Replacements in an antibody Fv modelled against a DUF2635 protein

The target is a DUF2635 domain-containing protein from Agarivorans sp. B2Z047.

Target sequence: MIKKLLIPKAGLVVRDLHGRRLPVKGAVKTFSAFWRRRVKDGDVIAQQPPKQPKAAKSKSGIKGDNT

Starting Fv, numbered sequentially along each chain: VH: QVQLVQSGAEVKKPGASVKVSCKASGYTFTIYTTSWVRQAPGQGLEWMGWIIALTGSTSYNQKLQGRVTMTTDTSTSTAYMELRSLRSDDTAVYYCARESLAIRNGFDYWGQGTLVTVSS VL: DIVMTQSPDSLAVSLGERATINCKSSQSLYYSLYGRNLLTWYQQKPGQPPKLLIYWASTRASGVPDRFSGSGSGTDFTLTISSLQAEDVAVYYCQSGDDDSYTFGQGTKLEIK

Here is the predicted structure of the unmutated complex.
Amino acid sequence: MIKKLLIPKAGLVVRDLHGRRLPVKGAVKTFSAFWRRRVKDGDVIAQQPPKQPKAAKSKSGIKGDNT
Amino acid sequence: QVQLVQSGAEVKKPGASVKVSCKASGYTFTIYTTSWVRQAPGQGLEWMGWIIALTGSTSYNQKLQGRVTMTTDTSTSTAYMELRSLRSDDTAVYYCARESLAIRNGFDYWGQGTLVTVSS
Amino acid sequence: DIVMTQSPDSLAVSLGERATINCKSSQSLYYSLYGRNLLTWYQQKPGQPPKLLIYWASTRASGVPDRFSGSGSGTDFTLTISSLQAEDVAVYYCQSGDDDSYTFGQGTKLEIK
């Protein structure tokens, strides 16, 4: 599924289907029909998701593999 | 490649204002939050506020009580922090920092800092 | 606002020994929207800006040596340096925040004994 960074327009409180507030700074979400509608209505700006930061490997957090 | 370069040191008198700049490069400035954090000599870090250039949304530390204004110029990828009605206890190094969107709660790149000295 | 309290305020540890720094928050840092404990550690060496060290309580940032580890959840968190090196002399800060504001701990100064 396509993911987008979804940012609410300034001064708007935008909520997901579960009533949770979309953060003012935005969140990466699956770009569903619900969210495409919010973009079409002008409540939300869709952007390309940022690159994930590269984390150092954690030896205790790696399942079953050598590091 | 990601870089935040701040304006130079300032010396101000009490009651004046200061405006510090932070020029960003190497990333899509408009969608990242830029925070400002200050550090008085020998003291800890104090978050001052953040701004998102794309929407103009801001949040400020209430302890600064309306003395701070954060702005951006998207054409130059530059964030600004203005602190008004300066007092001697505003003497500090002022940092800009980028919040990583993937981390949410992490400032992954910091400017070099700008010393602002407020003295009578 | 979330209050972040670090302990100790300072400590001295011999080279090669273990250093432990604690951070306690006034409310849970587990955020279901993100599925993470939003607790971040920074290292600040003299004359330098802070450097991101650990995020999500236990994930090392890129380039951070294996001797640094973070643990904890909810309100109680720990930064551990398993074998102290000379270059680890710094002040360490924990940080929390929601989307509206951020709070730093007061800092812990780490020195060589």
């Amino acid at each position: 599924m396509i993911k987008k960074l979804l940012i609410p327009k300034a001064g708007l409180v935008v909520r997901d289907l579960h009533g949770r507030r979309l953060p003012v700074k935005g969140a990466v979400k699956t770009f569903s029909a619900f969210w495409r509608r919010r973009v079409k209505d002008g409540d939300v700006i869709a952007q390309q998701p940022p690159k994930q930061p590269k984390a150092a490997k954690s030896k205790s957090g790696i399942k079953g593999d050598n590091t | 490649q990601v870089q935040l370069v701040q304006s130079g040191a300032e010396v101000k008198k009490p009651g004046a204002s200061v405006k510090v700049s932070c020029k960003a490069s190497g990333y899509t400035f408009t969608i990242y939050t830029t925070s400002w954090v200050r550090q008085a000599p020998g003291q800890g870090l104090e978050w001052m506020g953040w701004i998102i250039a794309l929407t103009g949304s801001t949040s400020y530390n209430q302890k600064l009580q309306g003395r701070v204004t954060m702005t951006t110029d998207t054409s130059t990828s530059t964030a600004y922090m203005e602190l008004r009605s300066l007092r001697s206890d505003d003497t500090a190094v002022y940092y800009c920092a980028r919040e990583s969107l993937a981390i949410r709660n992490g400032f992954d790149y910091w400017g070099q800092g700008t010393l602002v000295t407020v003295s009578s | 606002d979330i209050v972040m309290t670090q302990s100790p305020d300072s400590l001295a540890v011999s080279l090669g020994e273990r250093a432990t720094i604690n951070c306690k928050s006034s409310q849970s840092l587990y955020y279901s929207l993100y599925g993470r404990n939003l607790l971040t550690w920074y290292q600040q060496k003299p004359g330098q800006p802070p450097k991101l060290l650990i995020y999500w309580a236990s994930t090392r940032a890129s380039g951070v040596p294996d001797r640094f580890s973070g643990s904890g959840s909810g309100t109680d968190f720990t930064l551990t340096i398993s074998s102290l090196q000379a270059e680890d002399v710094a002040v360490y800060y924990c940080q929390s925040g929601d989307d509206d504001s951020y709070t730093f701990g007061q800092g812990t100064k780490l020195e060589i004994k």

All structures and effects described here are computed predictions, and none has been confirmed by experiment.

The first trial changes VH Tyr32 to Arg, VH Leu101 to Ile, VH Ala102 to Pro and VL Tyr55 to Thr. VH Leu101 rests on target Pro50 and VH Ala102 on target Gln52 and Pro53, while both tyrosines only graze the target. The variant ranks worse than the parent sequence, the best design so far. No reliable complex emerges, perhaps because proline constrains the CDR-H3 loop.

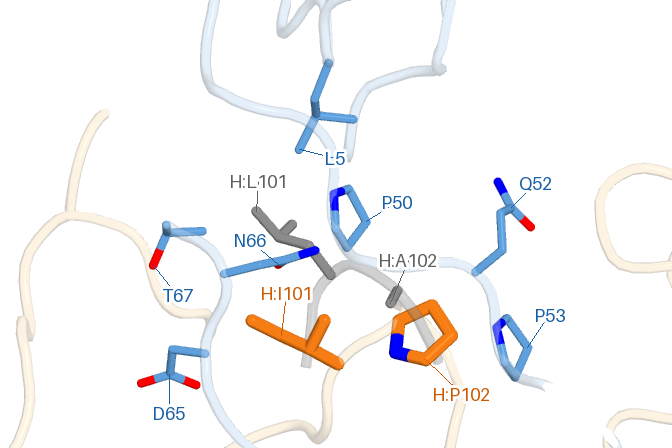
VH Leu101 to Ile and VH Ala102 to Pro near target Pro50, Gln52 and Pro53, with old side chains gray, new ones orange and the target blue. These views use one predicted model apiece and draw its polar contacts as dashes; some don't hold up in repeat predictions, and the text doesn't count them.

Trial 2 changes VH Ser57 to Leu, VH Ala102 and Arg104 to Gly, and VL Arg60 to Asp. The serine is peripheral, but VH Arg104 and VL Arg60 hydrogen-bond to the backbone of target Gly26 and Ala56, respectively. Predicted binding is reduced, with no dependable pose. Two glycines may leave CDR-H3 too flexible.

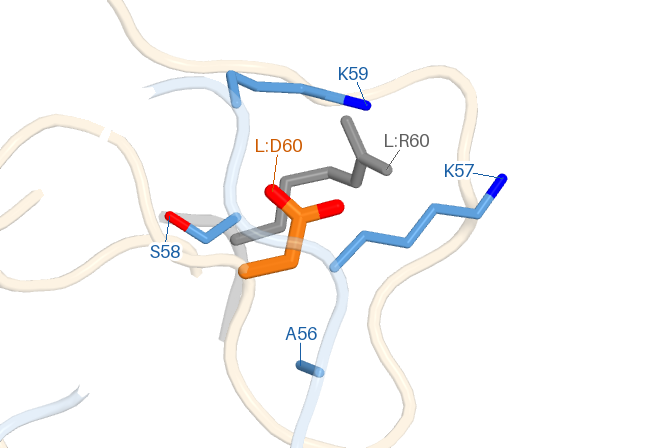
VL Arg60 to Asp, with target Ala56 to Lys59.

Trial 3 changes VL Arg60, the partner of target Ala56, to Gln, and VL Asp100, which has no steady contact, to Glu. Predicted binding is essentially unchanged. VL Gln60 only brushes Ala56, while the longer VL Glu100 forms a salt bridge with target Arg21. Loss and gain may cancel, and neither replacement is kept.

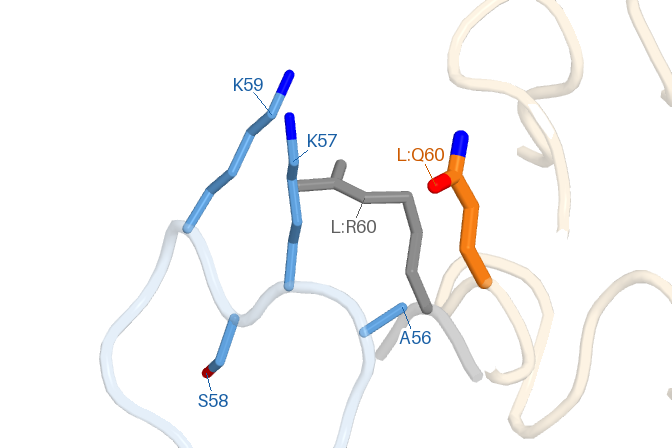
VL Arg60 to Gln, with target Ala56 to Lys59.

Trial 4 combines VH Ser100 to Arg, VH Leu101 to Glu, VH Ala102 to Ser and VL Arg60 to Phe. The three VH residues lie along target Pro50 to Pro53, and VL Arg60 meets target Ala56. The set is predicted to be damaging and gives no convincing complex. Charged and polar groups may be poor partners for proline rings.

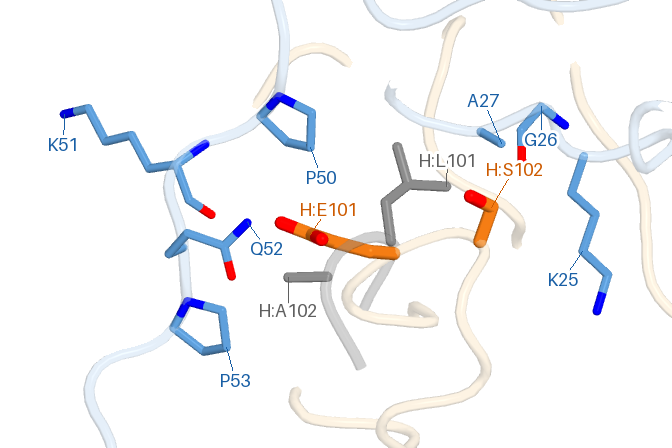
VH Leu101 to Glu and VH Ala102 to Ser, laid onto the parent pose near target Pro50 to Pro53.

Trial 5 changes VH Ile31 to Leu and VH Leu54 to Ile. Both touch target Gln47, the first also reaching target Leu5 and the second target Ile45. Predicted binding is greatly improved, and this becomes the parent sequence. VH Leu31 keeps Gln47, and VH Ile54 keeps both its partners. The pose shifts: VH Thr30 now hydrogen-bonds to Gln47, VH Leu101 moves from target Pro50 to Lys25, and the salt bridge from VH Glu99 to that lysine disappears. Moving a branch point preserves hydrophobicity but alters shape, so the pair probably lets the loops seat better.

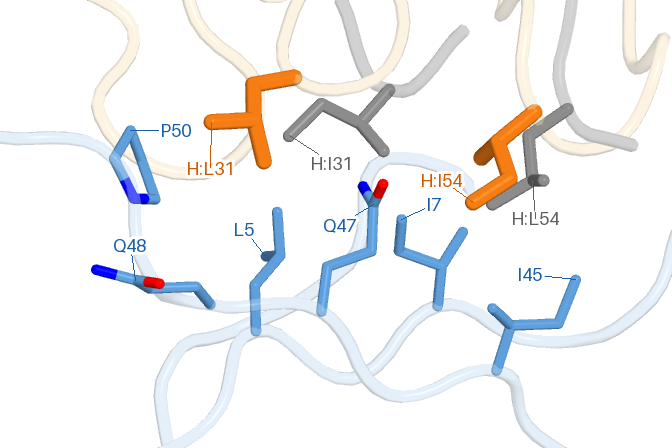
VH Ile31 to Leu and VH Leu54 to Ile, with target Leu5, Ile45 and Gln47.

Trial 6 changes VH Thr33 to Ser, VH Leu101 to Tyr, VH Ala102 to Gly and VL Tyr34 to Pro. The VH residues cover target Leu5, Lys25 and Ala27, and the tyrosine skims target Pro23. The variant ranks far worse, without a credible pose. Lost methyl groups and a bulky new ring may together spoil the fit.

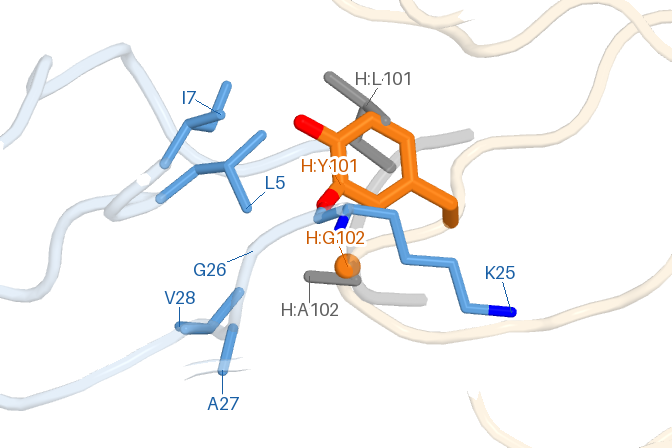
VH Leu101 to Tyr and VH Ala102 to Gly, with target Leu5, Lys25 and Ala27.

Trial 7 stays within VH: Ile54 to Leu, Gly56 to Asp, Ser57 to Leu and Leu101 to Ala. Ile54 contacts target Ile45 and Gln47, Leu101 bridges target Leu5 and Lys25, and the others touch little or nothing. Predicted binding is much weaker, and the pose is uncertain. Alanine is probably too short for that bridge, although the other replacements may contribute.

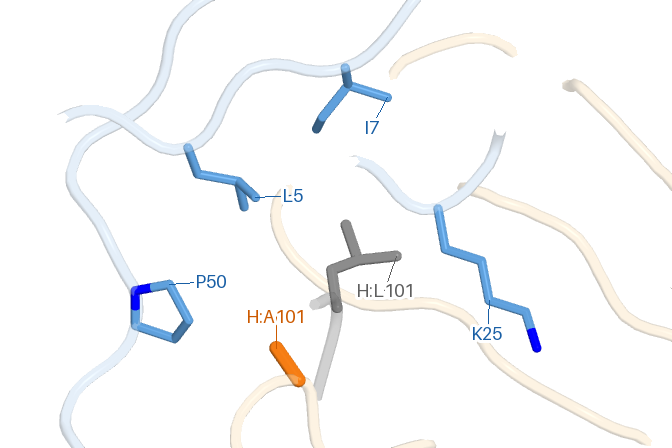
VH Leu101 to Ala, laid onto the parent pose near target Leu5 and Lys25.

Trial 8 changes VH Ile103 to Phe, VL Tyr34 to Leu, VL Arg36 to Gln and VL Asp99 to Glu. The isoleucine sits on target Pro50 and Pro53, the aspartate on target Pro23 and Val24, and the others make little or no contact. Predicted binding is stronger, and all four enter the parent sequence.

In a shifted pose, VH Phe103 spreads across target Pro50 to Pro53, and VL Glu99 hydrogen-bonds to the backbone of target Val24 and Lys25. VL Leu34 and Gln36 have no steady partner. Aromatic rings pack well against proline, and glutamate reaches farther than aspartate, but neither can be credited alone.

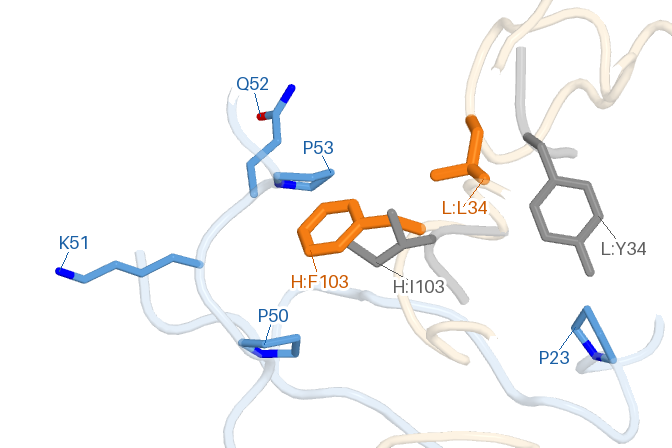
VH Ile103 to Phe and VL Tyr34 to Leu, with target Pro23 and Pro50 to Pro53.

Trial 9 changes VL Tyr55, a framework residue, to Lys and VL Thr59 to Ile. Both lightly touch target Ala55, and the tyrosine also skims target Pro53 and Lys54. The pair is predicted to be very harmful. VL Lys55 finds no partner, VL Ile59 adds nothing, and VH Thr30 loses its bonds to target Gln47. Positive charge may be unwelcome beside this lysine-rich tail.

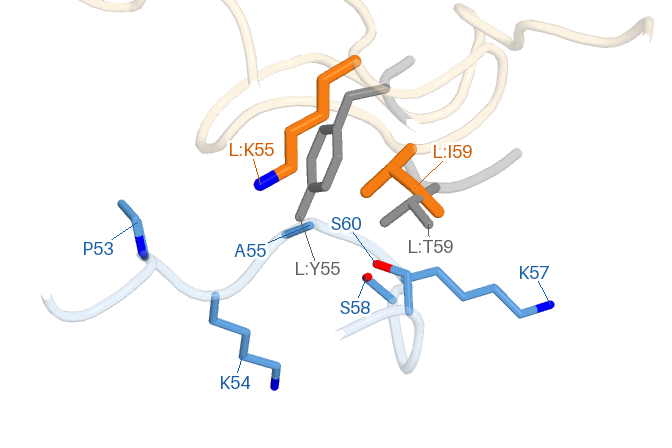
VL Tyr55 to Lys and VL Thr59 to Ile, with target Pro53, Lys54 and Ala55.

In trial 10, VH Thr30, which hydrogen-bonds to target Gln47, changes to Ile, and VH Ala102, against target Pro50, to Ser. Predicted binding is sharply reduced. The serine keeps its contact, but the isoleucine hardly reaches Gln47, and VH Arg104 loses its bond to target Gly26. The missing threonine hydroxyl is a plausible cause.

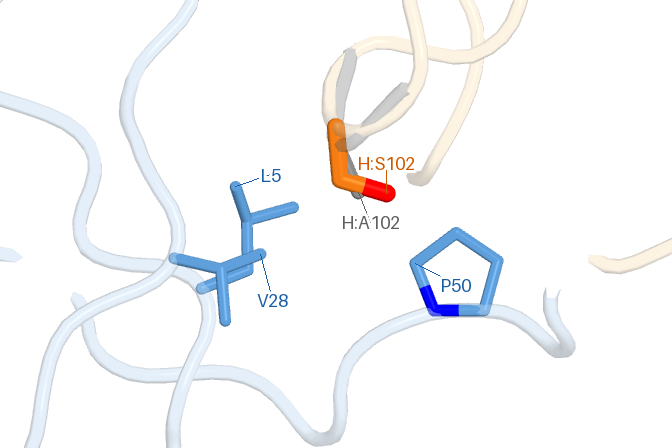
VH Ala102 to Ser, with target Leu5, Val28 and Pro50.

Trial 11 changes VH Arg104 to Lys and VL Glu99 to Arg. Between them, the old residues hydrogen-bond to the backbone of target Val24 to Gly26. The variant ranks far worse and has no trustworthy pose. Arginine cannot accept hydrogen bonds as glutamate does, and it probably crowds more positive charge around target Lys25.

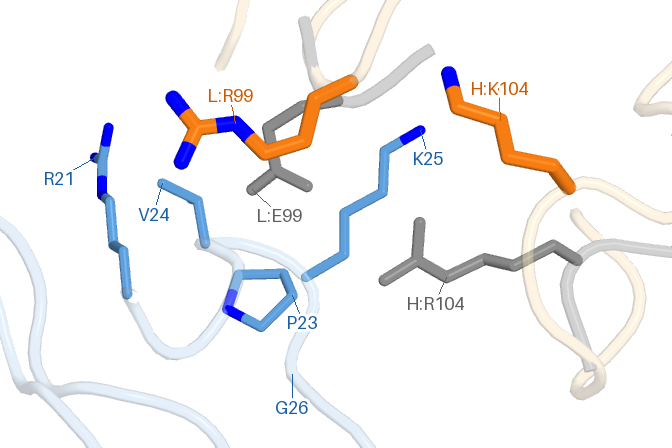
VH Arg104 to Lys and VL Glu99 to Arg, laid onto the parent pose near target Val24 to Gly26.

Trial 12 changes VH Ala102, on target Pro50, to Leu, and VL Ala61, at the edge of target Ala56, to Glu. Predicted binding is far weaker. The leucine adds target Val28 and Ile62, and the glutamate touches nothing steadily. However, VH Arg104 and VL Arg60 lose their hydrogen bonds, and VH Leu101 leaves target Leu5. Extra bulk may gain local contact by displacing its neighbours.

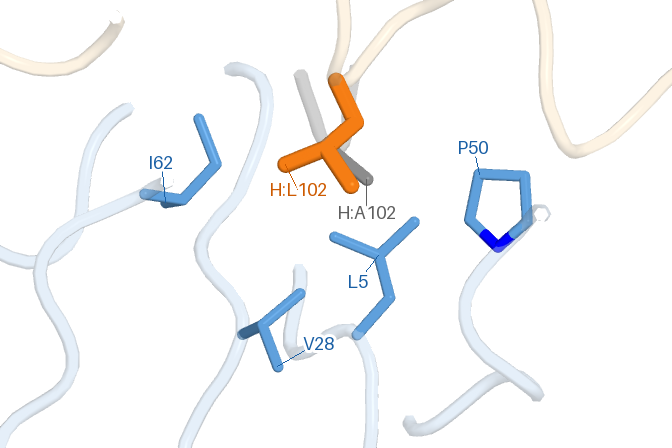
VH Ala102 to Leu, with target Val28, Pro50 and Ile62.

Trial 13 combines VH Ile52 to Ser, VH Ser100 to Tyr, VH Asn105 to Asp and VL Ala61 to Pro. The isoleucine lies against target Val24 and Lys25, the asparagine against target Pro53, and the others are marginal. The combination is predicted to be severely damaging, leaving the pose unresolved. Lost hydrophobic cover over Val24 is one possible reason.

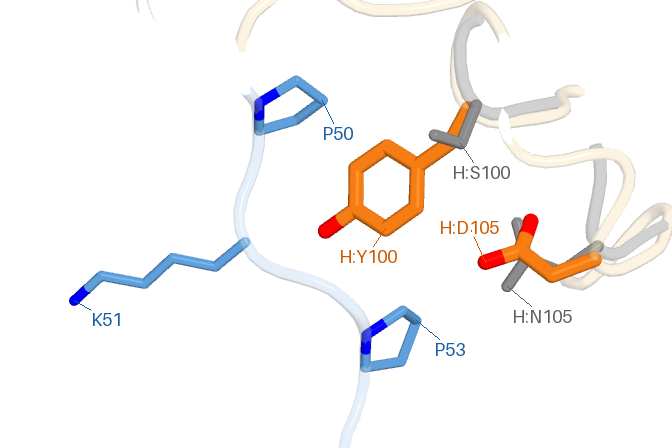
VH Ser100 to Tyr and VH Asn105 to Asp, with target Pro50, Lys51 and Pro53.

Trial 14 changes VH Trp50 to Tyr, VL Leu33 to Phe, VL Tyr55 to Asp and VL Ser62 to Glu. The first two rest on target Lys25 and Pro23, respectively, and the others brush the tail around target Lys54. Predicted binding is greatly reduced. Both new rings keep their partners, VL Asp55 loses contact, and VL Glu62 remains marginal. The contacts do not explain so large a drop.

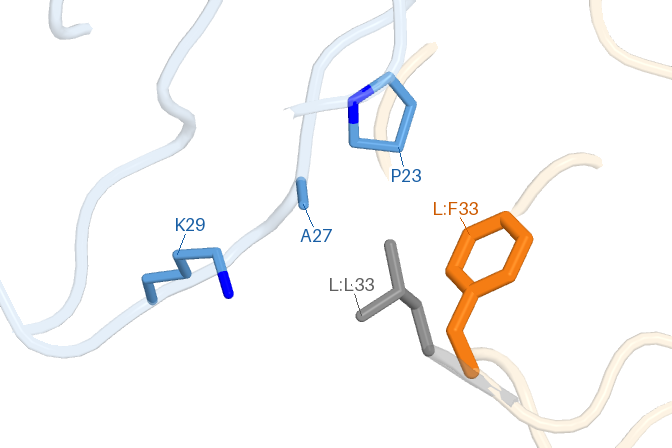
VL Leu33 to Phe, with target Pro23, Ala27 and Lys29.

Trial 15 changes VH Leu31 to Phe, VH Leu101 to Thr, VL Tyr55 to Arg and VL Glu99 to Lys. The leucines cover target Leu5, Lys25, Gln47 and Pro50, the tyrosine skims the tail, and the glutamate binds the target backbone. The variant ranks much worse, with no settled pose. Added positive charge near target lysines may compound altered packing.

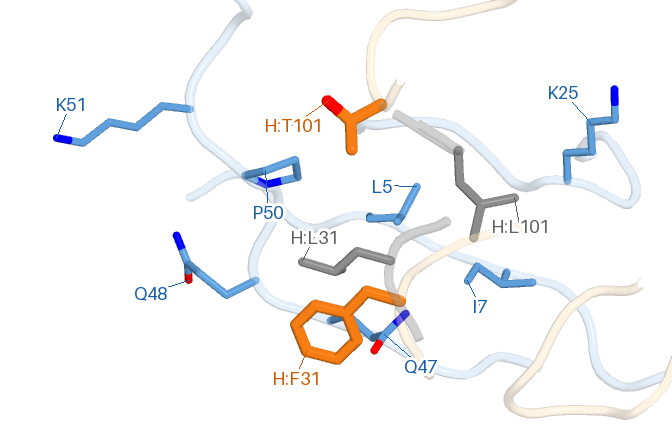
VH Leu31 to Phe and VH Leu101 to Thr, laid onto the parent pose near target Leu5, Lys25 and Gln47.

In trial 16, VH Leu101, between target Leu5 and Lys25, changes to Phe, and VL Ser62, grazing target Lys54 and Ala56, to Leu. The pair is predicted to be strongly harmful. The ring adds target Ile7, while VL Leu62 stays peripheral. VH Thr33 leaves Lys25, and VH Thr30 and Arg104 each lose a hydrogen bond, suggesting that the ring unsettles the surrounding fit.

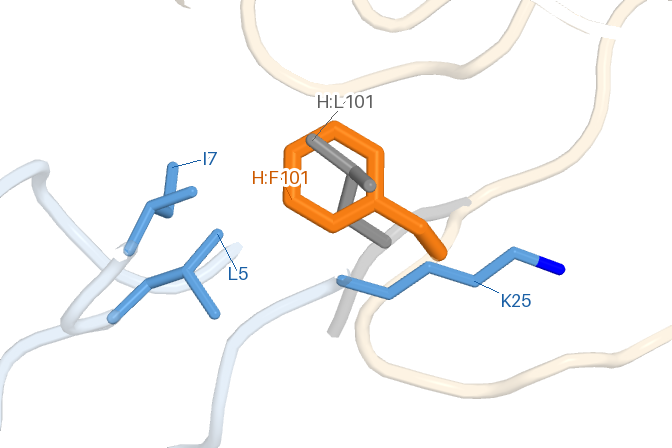
VH Leu101 to Phe, with target Leu5, Ile7 and Lys25.

Trial 17 changes VH Ser57 to Ile, VL Arg60 to Leu, VL Ala61 to Trp and VL Glu99 to Asp. The arginine and glutamate hydrogen-bond to the target backbone, whereas the two small residues scarcely touch the target. The set is predicted to be tolerated, with no clear gain, so the parent sequence stays. Those hydrogen bonds disappear, but VH Ile57 packs against target Ala10 and Val24, and VL Trp61 against target Pro53. The new packing may compensate.

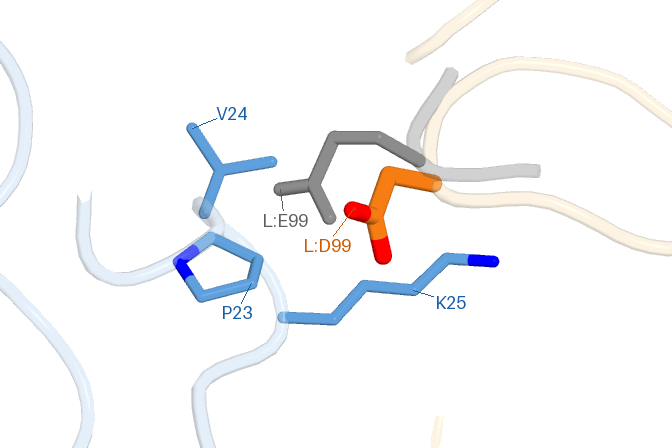
VL Glu99 to Asp, with target Pro23, Val24 and Lys25.

Trial 18 makes four VH replacements: Thr30 to Asn, Trp50 to Glu, Thr55 to Leu and Arg104 to Gln. Thr30 bonds to target Gln47, Trp50 and Arg104 lie against target Lys25, and Thr55 is peripheral. Predicted binding is much weaker, and no reliable complex forms. The lysine may need packing along its carbon chain more than a nearby negative charge.

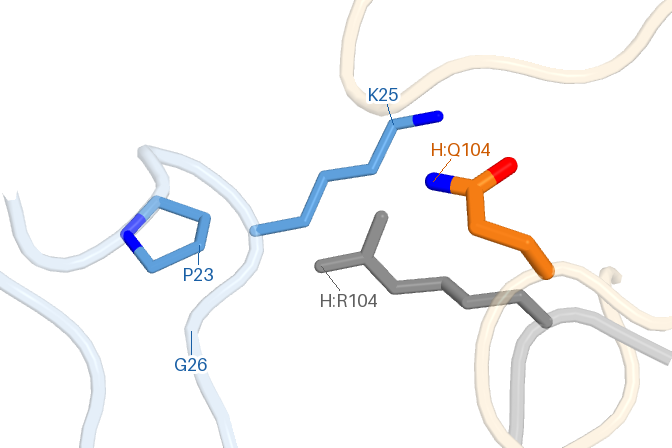
VH Arg104 to Gln, laid onto the parent pose near target Lys25 and Gly26.

The best design is that of trial 8, which also carries the trial 5 replacements. It ranks far better than the start, although its modelled interface is only moderately certain.

Final sequence: VH: QVQLVQSGAEVKKPGASVKVSCKASGYTFTLYTTSWVRQAPGQGLEWMGWIIAITGSTSYNQKLQGRVTMTTDTSTSTAYMELRSLRSDDTAVYYCARESLAFRNGFDYWGQGTLVTVSS VL: DIVMTQSPDSLAVSLGERATINCKSSQSLYYSLLGQNLLTWYQQKPGQPPKLLIYWASTRASGVPDRFSGSGSGTDFTLTISSLQAEDVAVYYCQSGDEDSYTFGQGTKLEIK

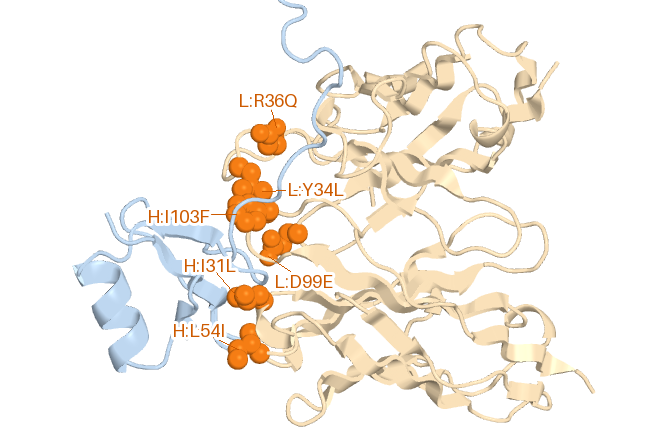
The final complex, with the target pale blue, the Fv pale orange and the replaced side chains as orange spheres.

The predictions favor enclosing target Lys25 with VH Thr33, Trp50, Ile52, Leu101 and Arg104, with a hydrogen bond from VL Tyr102. A salt bridge to this lysine appears dispensable. The adjoining target backbone suits a donor at VH Arg104 and an acceptor at VL Glu99. Around target Ile45 and Gln47, they favor the hydroxyl of VH Thr30 with the aliphatic VH Leu31 and Ile54. Target Pro50 to Pro53 suits a small VH Ala102 beside an aromatic VH Phe103. The bond from VL Arg60 to target Ala56 seems replaceable when other contacts are gained.

The predictions disfavor positive charge at VL positions 55 and 99, loss of the VL Tyr55 ring, and resizing VH Leu101 or Ala102, even when contacts are added. Because every trial combines replacements, these preferences remain inferences about individual positions.